# Substitutions in a minibinder against a plasmid stabilization protein

The starting design is an 82-residue minibinder that lays its β-strands against a mostly helical face of the target, a plasmid stabilization protein from Thermodesulfobacteriota. All structures and binding effects here are computed, not measured.

Target sequence: MTILITPAAENDLVNIWPYLARENSDVADRVYQAAEDTFQALSATPRIGSLYRCKRSRLEGLRFFPVGKFKNYVVYYREHPKGIEIIRILHAHMDKQRRREPKE

Starting design: HRKIRIFSFRNGLRLRIYIFFKDGKDITMLRLEKKVKSPEEAEALKRAVKAVARSDGGPSAEEIAEFFRKRGVEATIENYKQ

A model of the two together, with the target as the first chain:
Amino acid sequence: MTILITPAAENDLVNIWPYLARENSDVADRVYQAAEDTFQALSATPRIGSLYRCKRSRLEGLRFFPVGKFKNYVVYYREHPKGIEIIRILHAHMDKQRRREPKE
Amino acid sequence: HRKIRIFSFRNGLRLRIYIFFKDGKDITMLRLEKKVKSPEEAEALKRAVKAVARSDGGPSAEEIAEFFRKRGVEATIENYKQ
Repeated sequence: MTILITPAAENDLVNIWPYLARENSDVADRVYQAAEDTFQALSATPRIGSLYRCKRSRLEGLRFFPVGKFKNYVVYYREHPKGIEIIRILHAHMDKQRRREPKE
Repeated sequence: HRKIRIFSFRNGLRLRIYIFFKDGKDITMLRLEKKVKSPEEAEALKRAVKAVARSDGGPSAEEIAEFFRKRGVEATIENYKQ
């Protein structure tokens, strides 16, 4: 089973650490580890995440699932034959003021 | 003492390594990127980064960047201040 990480998702992950570490490095480390653990869980059971409903064809088959105990962080991903592809990792509160649809 | 956190991502033979340095409230990110010749080279580069990016008595982000640039590694520095 392969876990692929898109450039956008890589950027999302990279930016989570410094944002949180400003206040608490241990929290930042725990969130990052929970995200990695979530990727492993999704790889093992790809259909556990809910289907994202969207009219755009490039978002077809997109699923989402919260990051462990840090439910304000949501993983957006899709199934593919060899595993999963992580599309974005977004913070729910940031989505209140913008469109919530992940970009590729 | 500074806190150091290292993340790496590899897509095929293109390796990216992100090094965060936290000194008090100051956070600096050093991004290293190289098209390696093999997975073994990727692991060797990760080990080299871990060896030079020390929390105590180690070189600055700028010094690390220059060290790796001389070894054919692309290096970019970003400072996180608000």

On the binder's first strand, Arg5 and Phe7 lie against target Trp17, while Phe9 reaches Ile5, Glu10, Leu13 and Val14. On the second, Arg16 and Tyr18 meet target Glu10, and Phe20 covers Val14, Trp17 and Pro18.

## 1. N11H

Binder Asn11, on the first strand, has no lasting contact with the target. The binder is modified through N11H, and its predicted affinity rises.

His11 rests on target Pro7 and hydrogen bonds to Glu10. Asparagine is a poor strand former, so its removal may matter more than these contacts. This mutant becomes the running best.

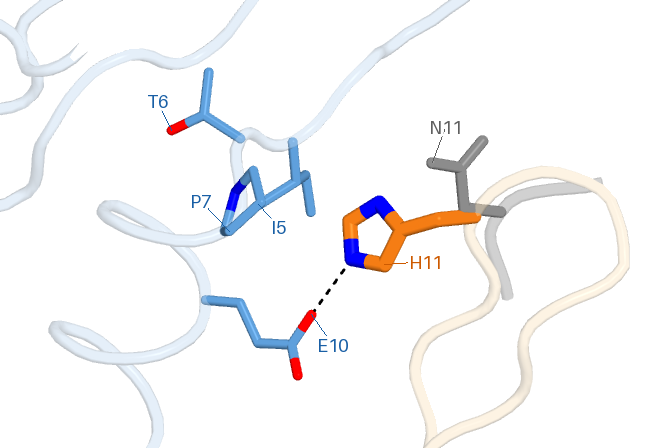
N11H near target Ile5, Thr6, Pro7 and Glu10, with the old side chain gray, the new one orange and target residues blue. Only one of the repeated predictions is pictured each time, with dashes for its possible hydrogen bonds; some don't hold up in repeat predictions, and the text doesn't count them.

## 2. I27V

The substitution I27V shortens a third-strand binder residue that touches target Pro18, Ala21 and Arg22. The outcome for predicted binding is a decline.

Val27 reaches only Pro18, suggesting that isoleucine's extra carbon is needed to span this stretch of helix. Ile27 stays.

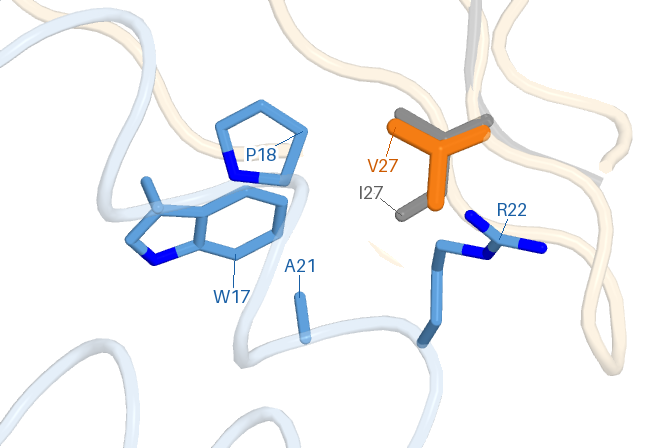
I27V beside target Trp17, Pro18, Ala21 and Arg22.

## 3. Y18H

Binder Tyr18 hydrogen bonds to target Glu10 and lies against both it and Val14. With Y18H, the binder is predicted to bind far less tightly.

His18 touches both residues but loses the hydrogen bond, probably because the shorter side chain cannot put a donor where the hydroxyl sits. Tyr18 is kept.

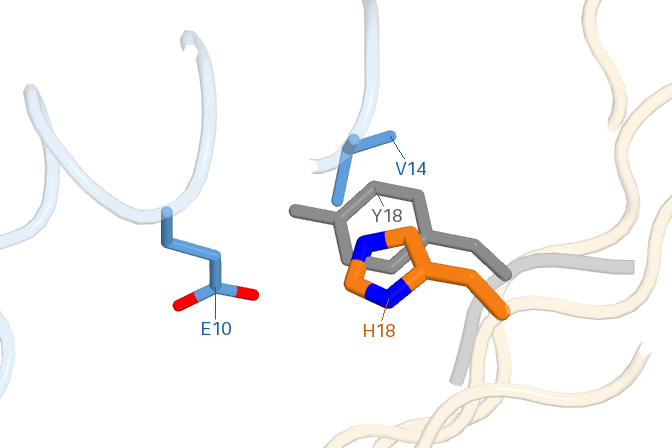
Y18H with target Glu10 and Val14.

## 4. F9W

F9W enlarges the binder ring that sits among target Ile5, Glu10, Leu13 and Val14. Against the running best, the mutant is at a disadvantage in computed binding.

Trp9 keeps the first three contacts but loses Val14, while binder His11 picks up target Ile5. The larger ring may fit this patch less well, and Phe9 remains.

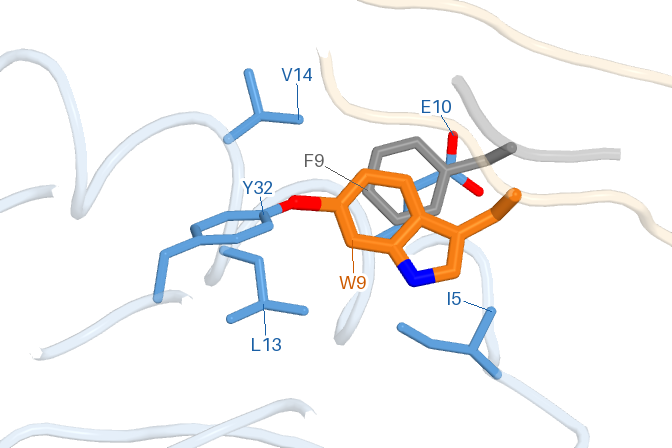
F9W among target Ile5, Glu10, Leu13, Val14 and Tyr32.

## 5. F7M

Binder Phe7 leans on target Trp17 and Tyr32. It is through F7M that the binder is modified, and its modelled affinity rises.

Met7 keeps both aromatic partners and adds target Val14, which binder Phe9 gives up. Binder Lys22 also gains a hydrogen bond to the backbone of target Ala21. A flexible, unbranched chain plausibly follows this surface better than a rigid ring. The running best now carries N11H and F7M.

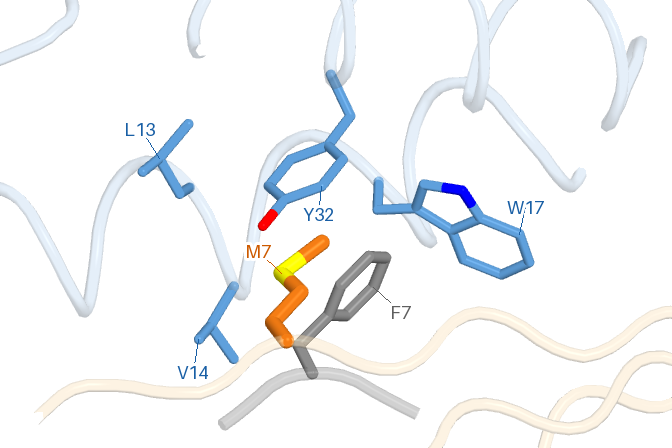
F7M near target Leu13, Val14, Trp17 and Tyr32.

## 6. F20I

A change is made to the binder ring covering target Val14, Trp17 and Pro18: F20I. The expected outcome is a decline in binding.

Ile20 loses Val14. Binder Phe9 and Met29 now touch that residue and Lys22 meets target Trp17, but the Lys22 hydrogen bond disappears, as does a salt bridge from binder Lys3 to target Asp26. The broad ring seems to seat the sheet better, and Phe20 stays.

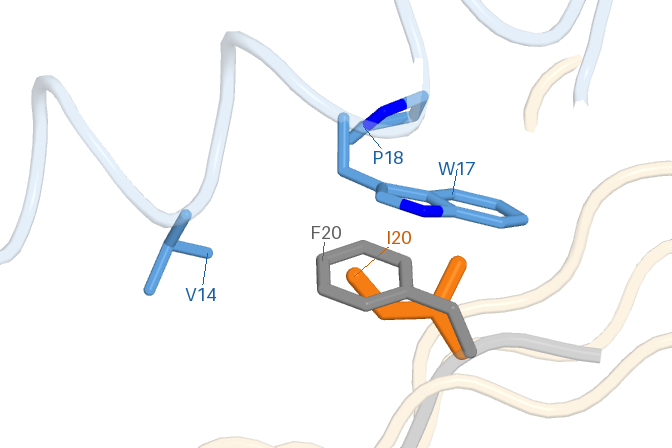
F20I against target Val14, Trp17 and Pro18.

## 7. R16T

Binder Arg16 forms a salt bridge with target Glu10. With R16T, the binder is predicted to bind about as tightly.

Thr16 only grazes Glu10, so the bridge probably adds little, perhaps because binder His11 and Tyr18 already engage that glutamate. The running best keeps Arg16.

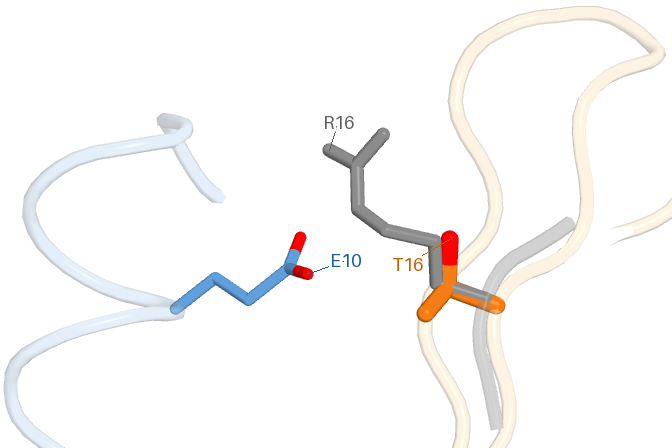
R16T next to target Glu10.

## 8. F9M

F9M replaces the binder ring that now contacts target Ile5, Glu10 and Leu13. Between mutant and running best, the predicted binding advantage goes to the running best.

Met9 loses Ile5, although binder His11 gains it. Binder Met7 also comes off target Val14, and the Lys3 bridge to target Asp26 and the Lys22 hydrogen bond are lost. The ring may help position neighbouring side chains as well as fill its own site.

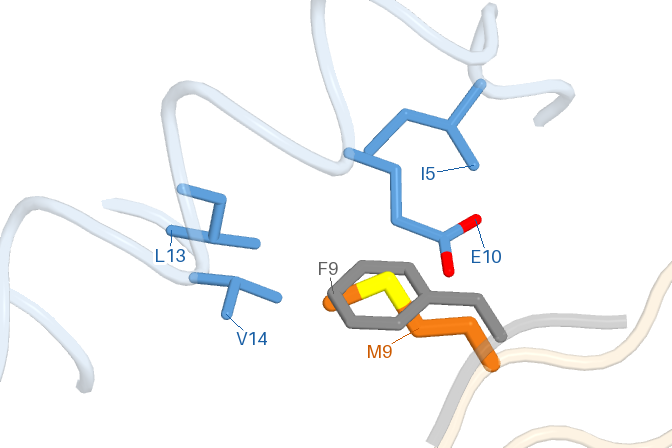
F9M among target Ile5, Glu10, Leu13 and Val14.

## 9. M7I

Binder Met7 spans target Val14, Trp17 and Tyr32. The binder is altered through M7I, and its computed affinity falls.

Ile7 retains only Tyr32, and binder Lys22 loses its hydrogen bond. Hydrophobicity alone seems insufficient, as the shorter, branched chain lacks methionine's reach. Met7 stays.

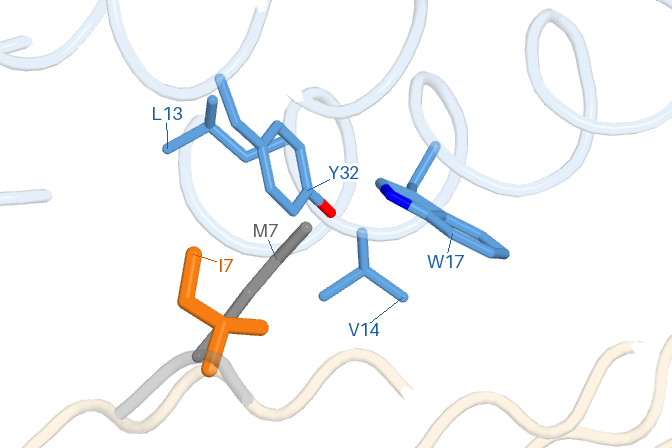
M7I near target Leu13, Val14, Trp17 and Tyr32.

## 10. Y18K

Y18K removes the binder tyrosine that hydrogen bonds to target Glu10 and covers Glu10 and Val14. The outcome for modelled binding is a steep decline.

Lys18 forms a salt bridge with Glu10 and still touches Val14, as binder Phe9 and Met29 now do, while the Lys22 hydrogen bond is lost. A complementary charge apparently cannot replace a ring that both packs and positions a hydroxyl. Tyr18 remains.

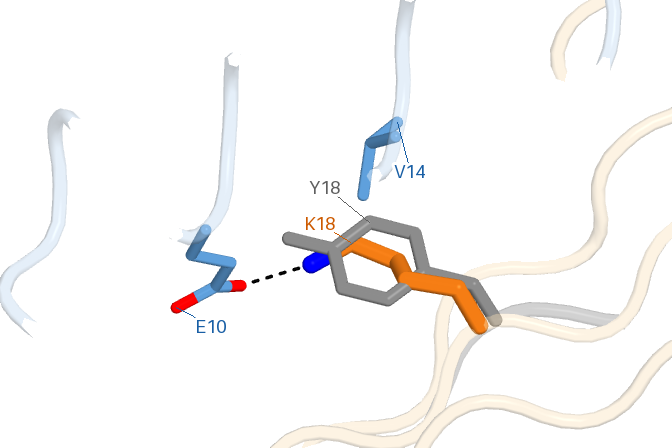
Y18K with target Glu10 and Val14.

## 11. F9V

Binder Phe9 lies across target Ile5, Glu10 and Leu13. With F9V, the binder is expected to bind less tightly.

Val9 touches only Glu10 and is probably too small to reach the two hydrophobic partners. Phe9 is retained.

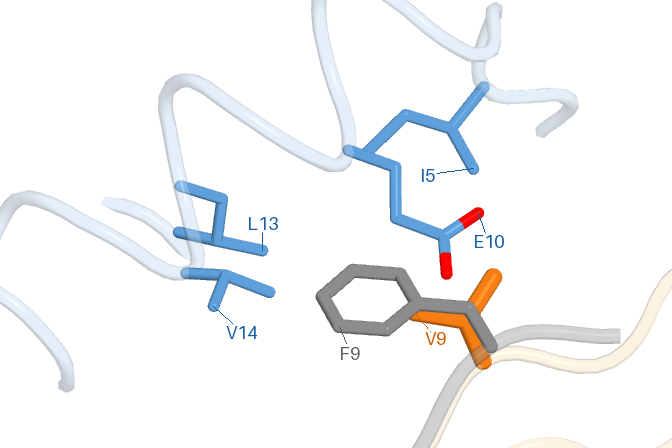
F9V among target Ile5, Glu10, Leu13 and Val14.

## 12. R16K

R16K swaps one positive side chain for another at the binder position paired with target Glu10. In predicted binding, mutant and running best roughly tie.

Lys16 preserves the salt bridge. Since threonine does about as well without it, this position looks tolerant. Arg16 stays.

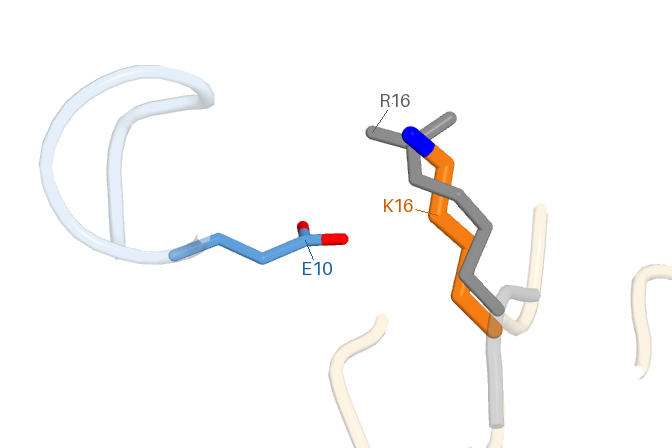
R16K next to target Glu10.

## 13. H11Y

Binder His11 touches target Pro7 and hydrogen bonds to Glu10. The binder is modified through H11Y, and its predicted affinity holds about steady.

Tyr11 leaves Pro7, lies against Glu10, and hydrogen bonds to both Glu10 and the backbone of target Ile5. The two sets of contacts may be equivalent, or neither may count for much. His11 is kept.

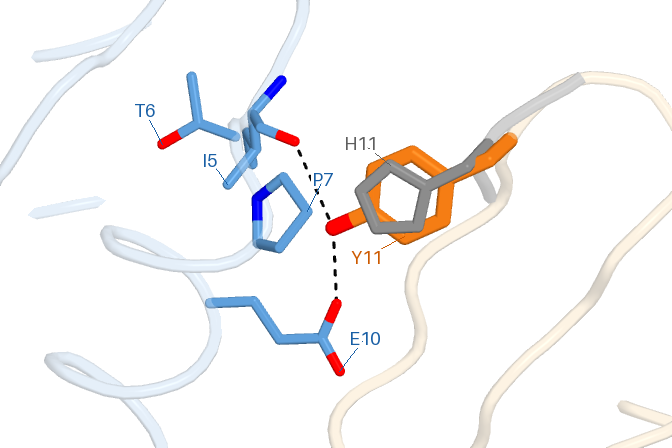
H11Y near target Ile5, Thr6, Pro7 and Glu10.

## 14. R5Y

Binder Arg5 runs along target Trp17 and Tyr32 and forms a salt bridge with Asp29. The substitution is R5Y, and the computed outcome is a decline in binding.

Tyr5 touches all three residues but cannot pair charges with Asp29. The binder also loses the Lys3 bridge to target Asp26 and the Lys22 hydrogen bond. Positive charge likely matters at this acidic end of the site, and Arg5 stays.

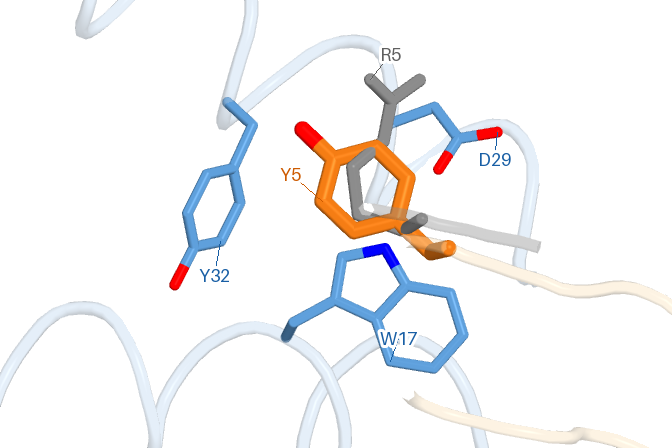
R5Y beside target Trp17, Asp29 and Tyr32.

## 15. I6L

Binder Ile6, on the first strand, only brushes target Tyr32. With I6L, the modelled binder appears to bind about as tightly.

Leu6 is just as peripheral, which probably explains the tie. The running best is unchanged.

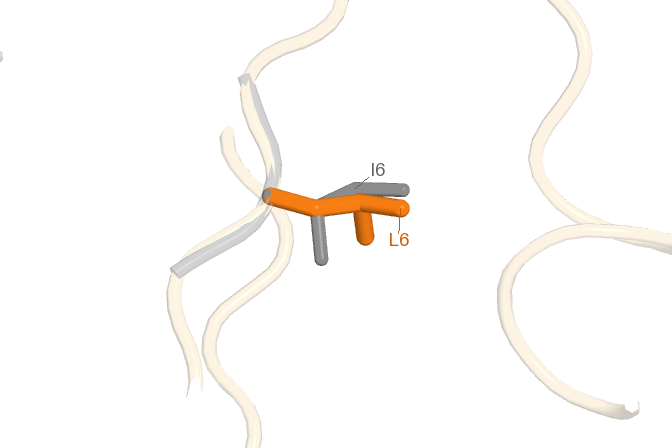
I6L, with no target residue close enough to be drawn.

## 16. H11T

H11T replaces the binder histidine that contacts target Pro7 and Glu10. Set against the running best, the mutant comes out about level in predicted binding.

Thr11 makes no persistent target contact, though binder Arg16 now also packs against target Glu10. Contacts therefore do not readily explain the earlier gain from N11H. Histidine, tyrosine and threonine may all simply suit a strand better than asparagine. His11 stays.

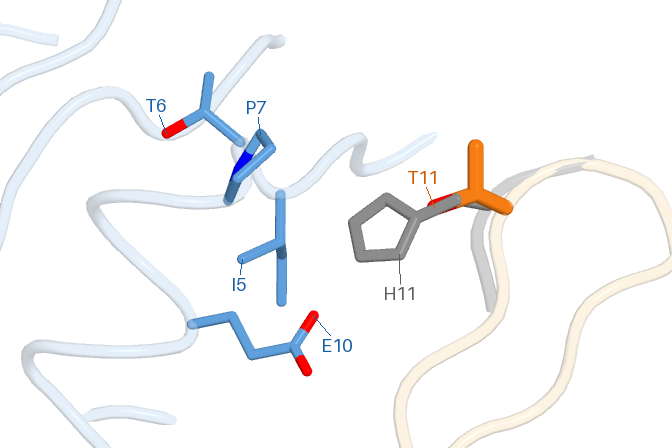
H11T near target Ile5, Thr6, Pro7 and Glu10.

## The final design and what the target wants

The best design overall carries N11H and F7M, and is predicted to bind far better than the start.

Final design: HRKIRIMSFRHGLRLRIYIFFKDGKDITMLRLEKKVKSPEEAEALKRAVKAVARSDGGPSAEEIAEFFRKRGVEATIENYKQ

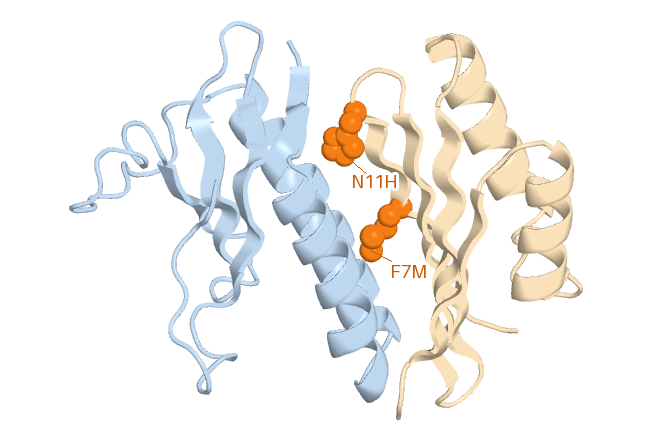
The final complex, with the target pale blue, the binder pale orange and the side chains changed by N11H and F7M as orange spheres.

The predictions favor a sheet that covers the target's hydrophobic helical face with closely matched side chains. Binder position 7 does best with flexible methionine across target Val14, Trp17 and Tyr32. Positions 9 and 20 prefer phenylalanine, and position 27 prefers isoleucine's reach toward target Ala21 and Arg22.

Among polar contacts, they favor binder Tyr18 hydrogen bonding to target Glu10, the most sensitive position tested, and binder Arg5 pairing with target Asp29. Binder positions 6 and 16 tolerate the substitutions tried, and position 11 accepts histidine, tyrosine or threonine.

In the binder, the predictions argue against histidine or lysine at 18, shorter branched side chains at 7, 9, 20 and 27, tryptophan or methionine at 9, tyrosine in place of the charge at 5, and asparagine at 11.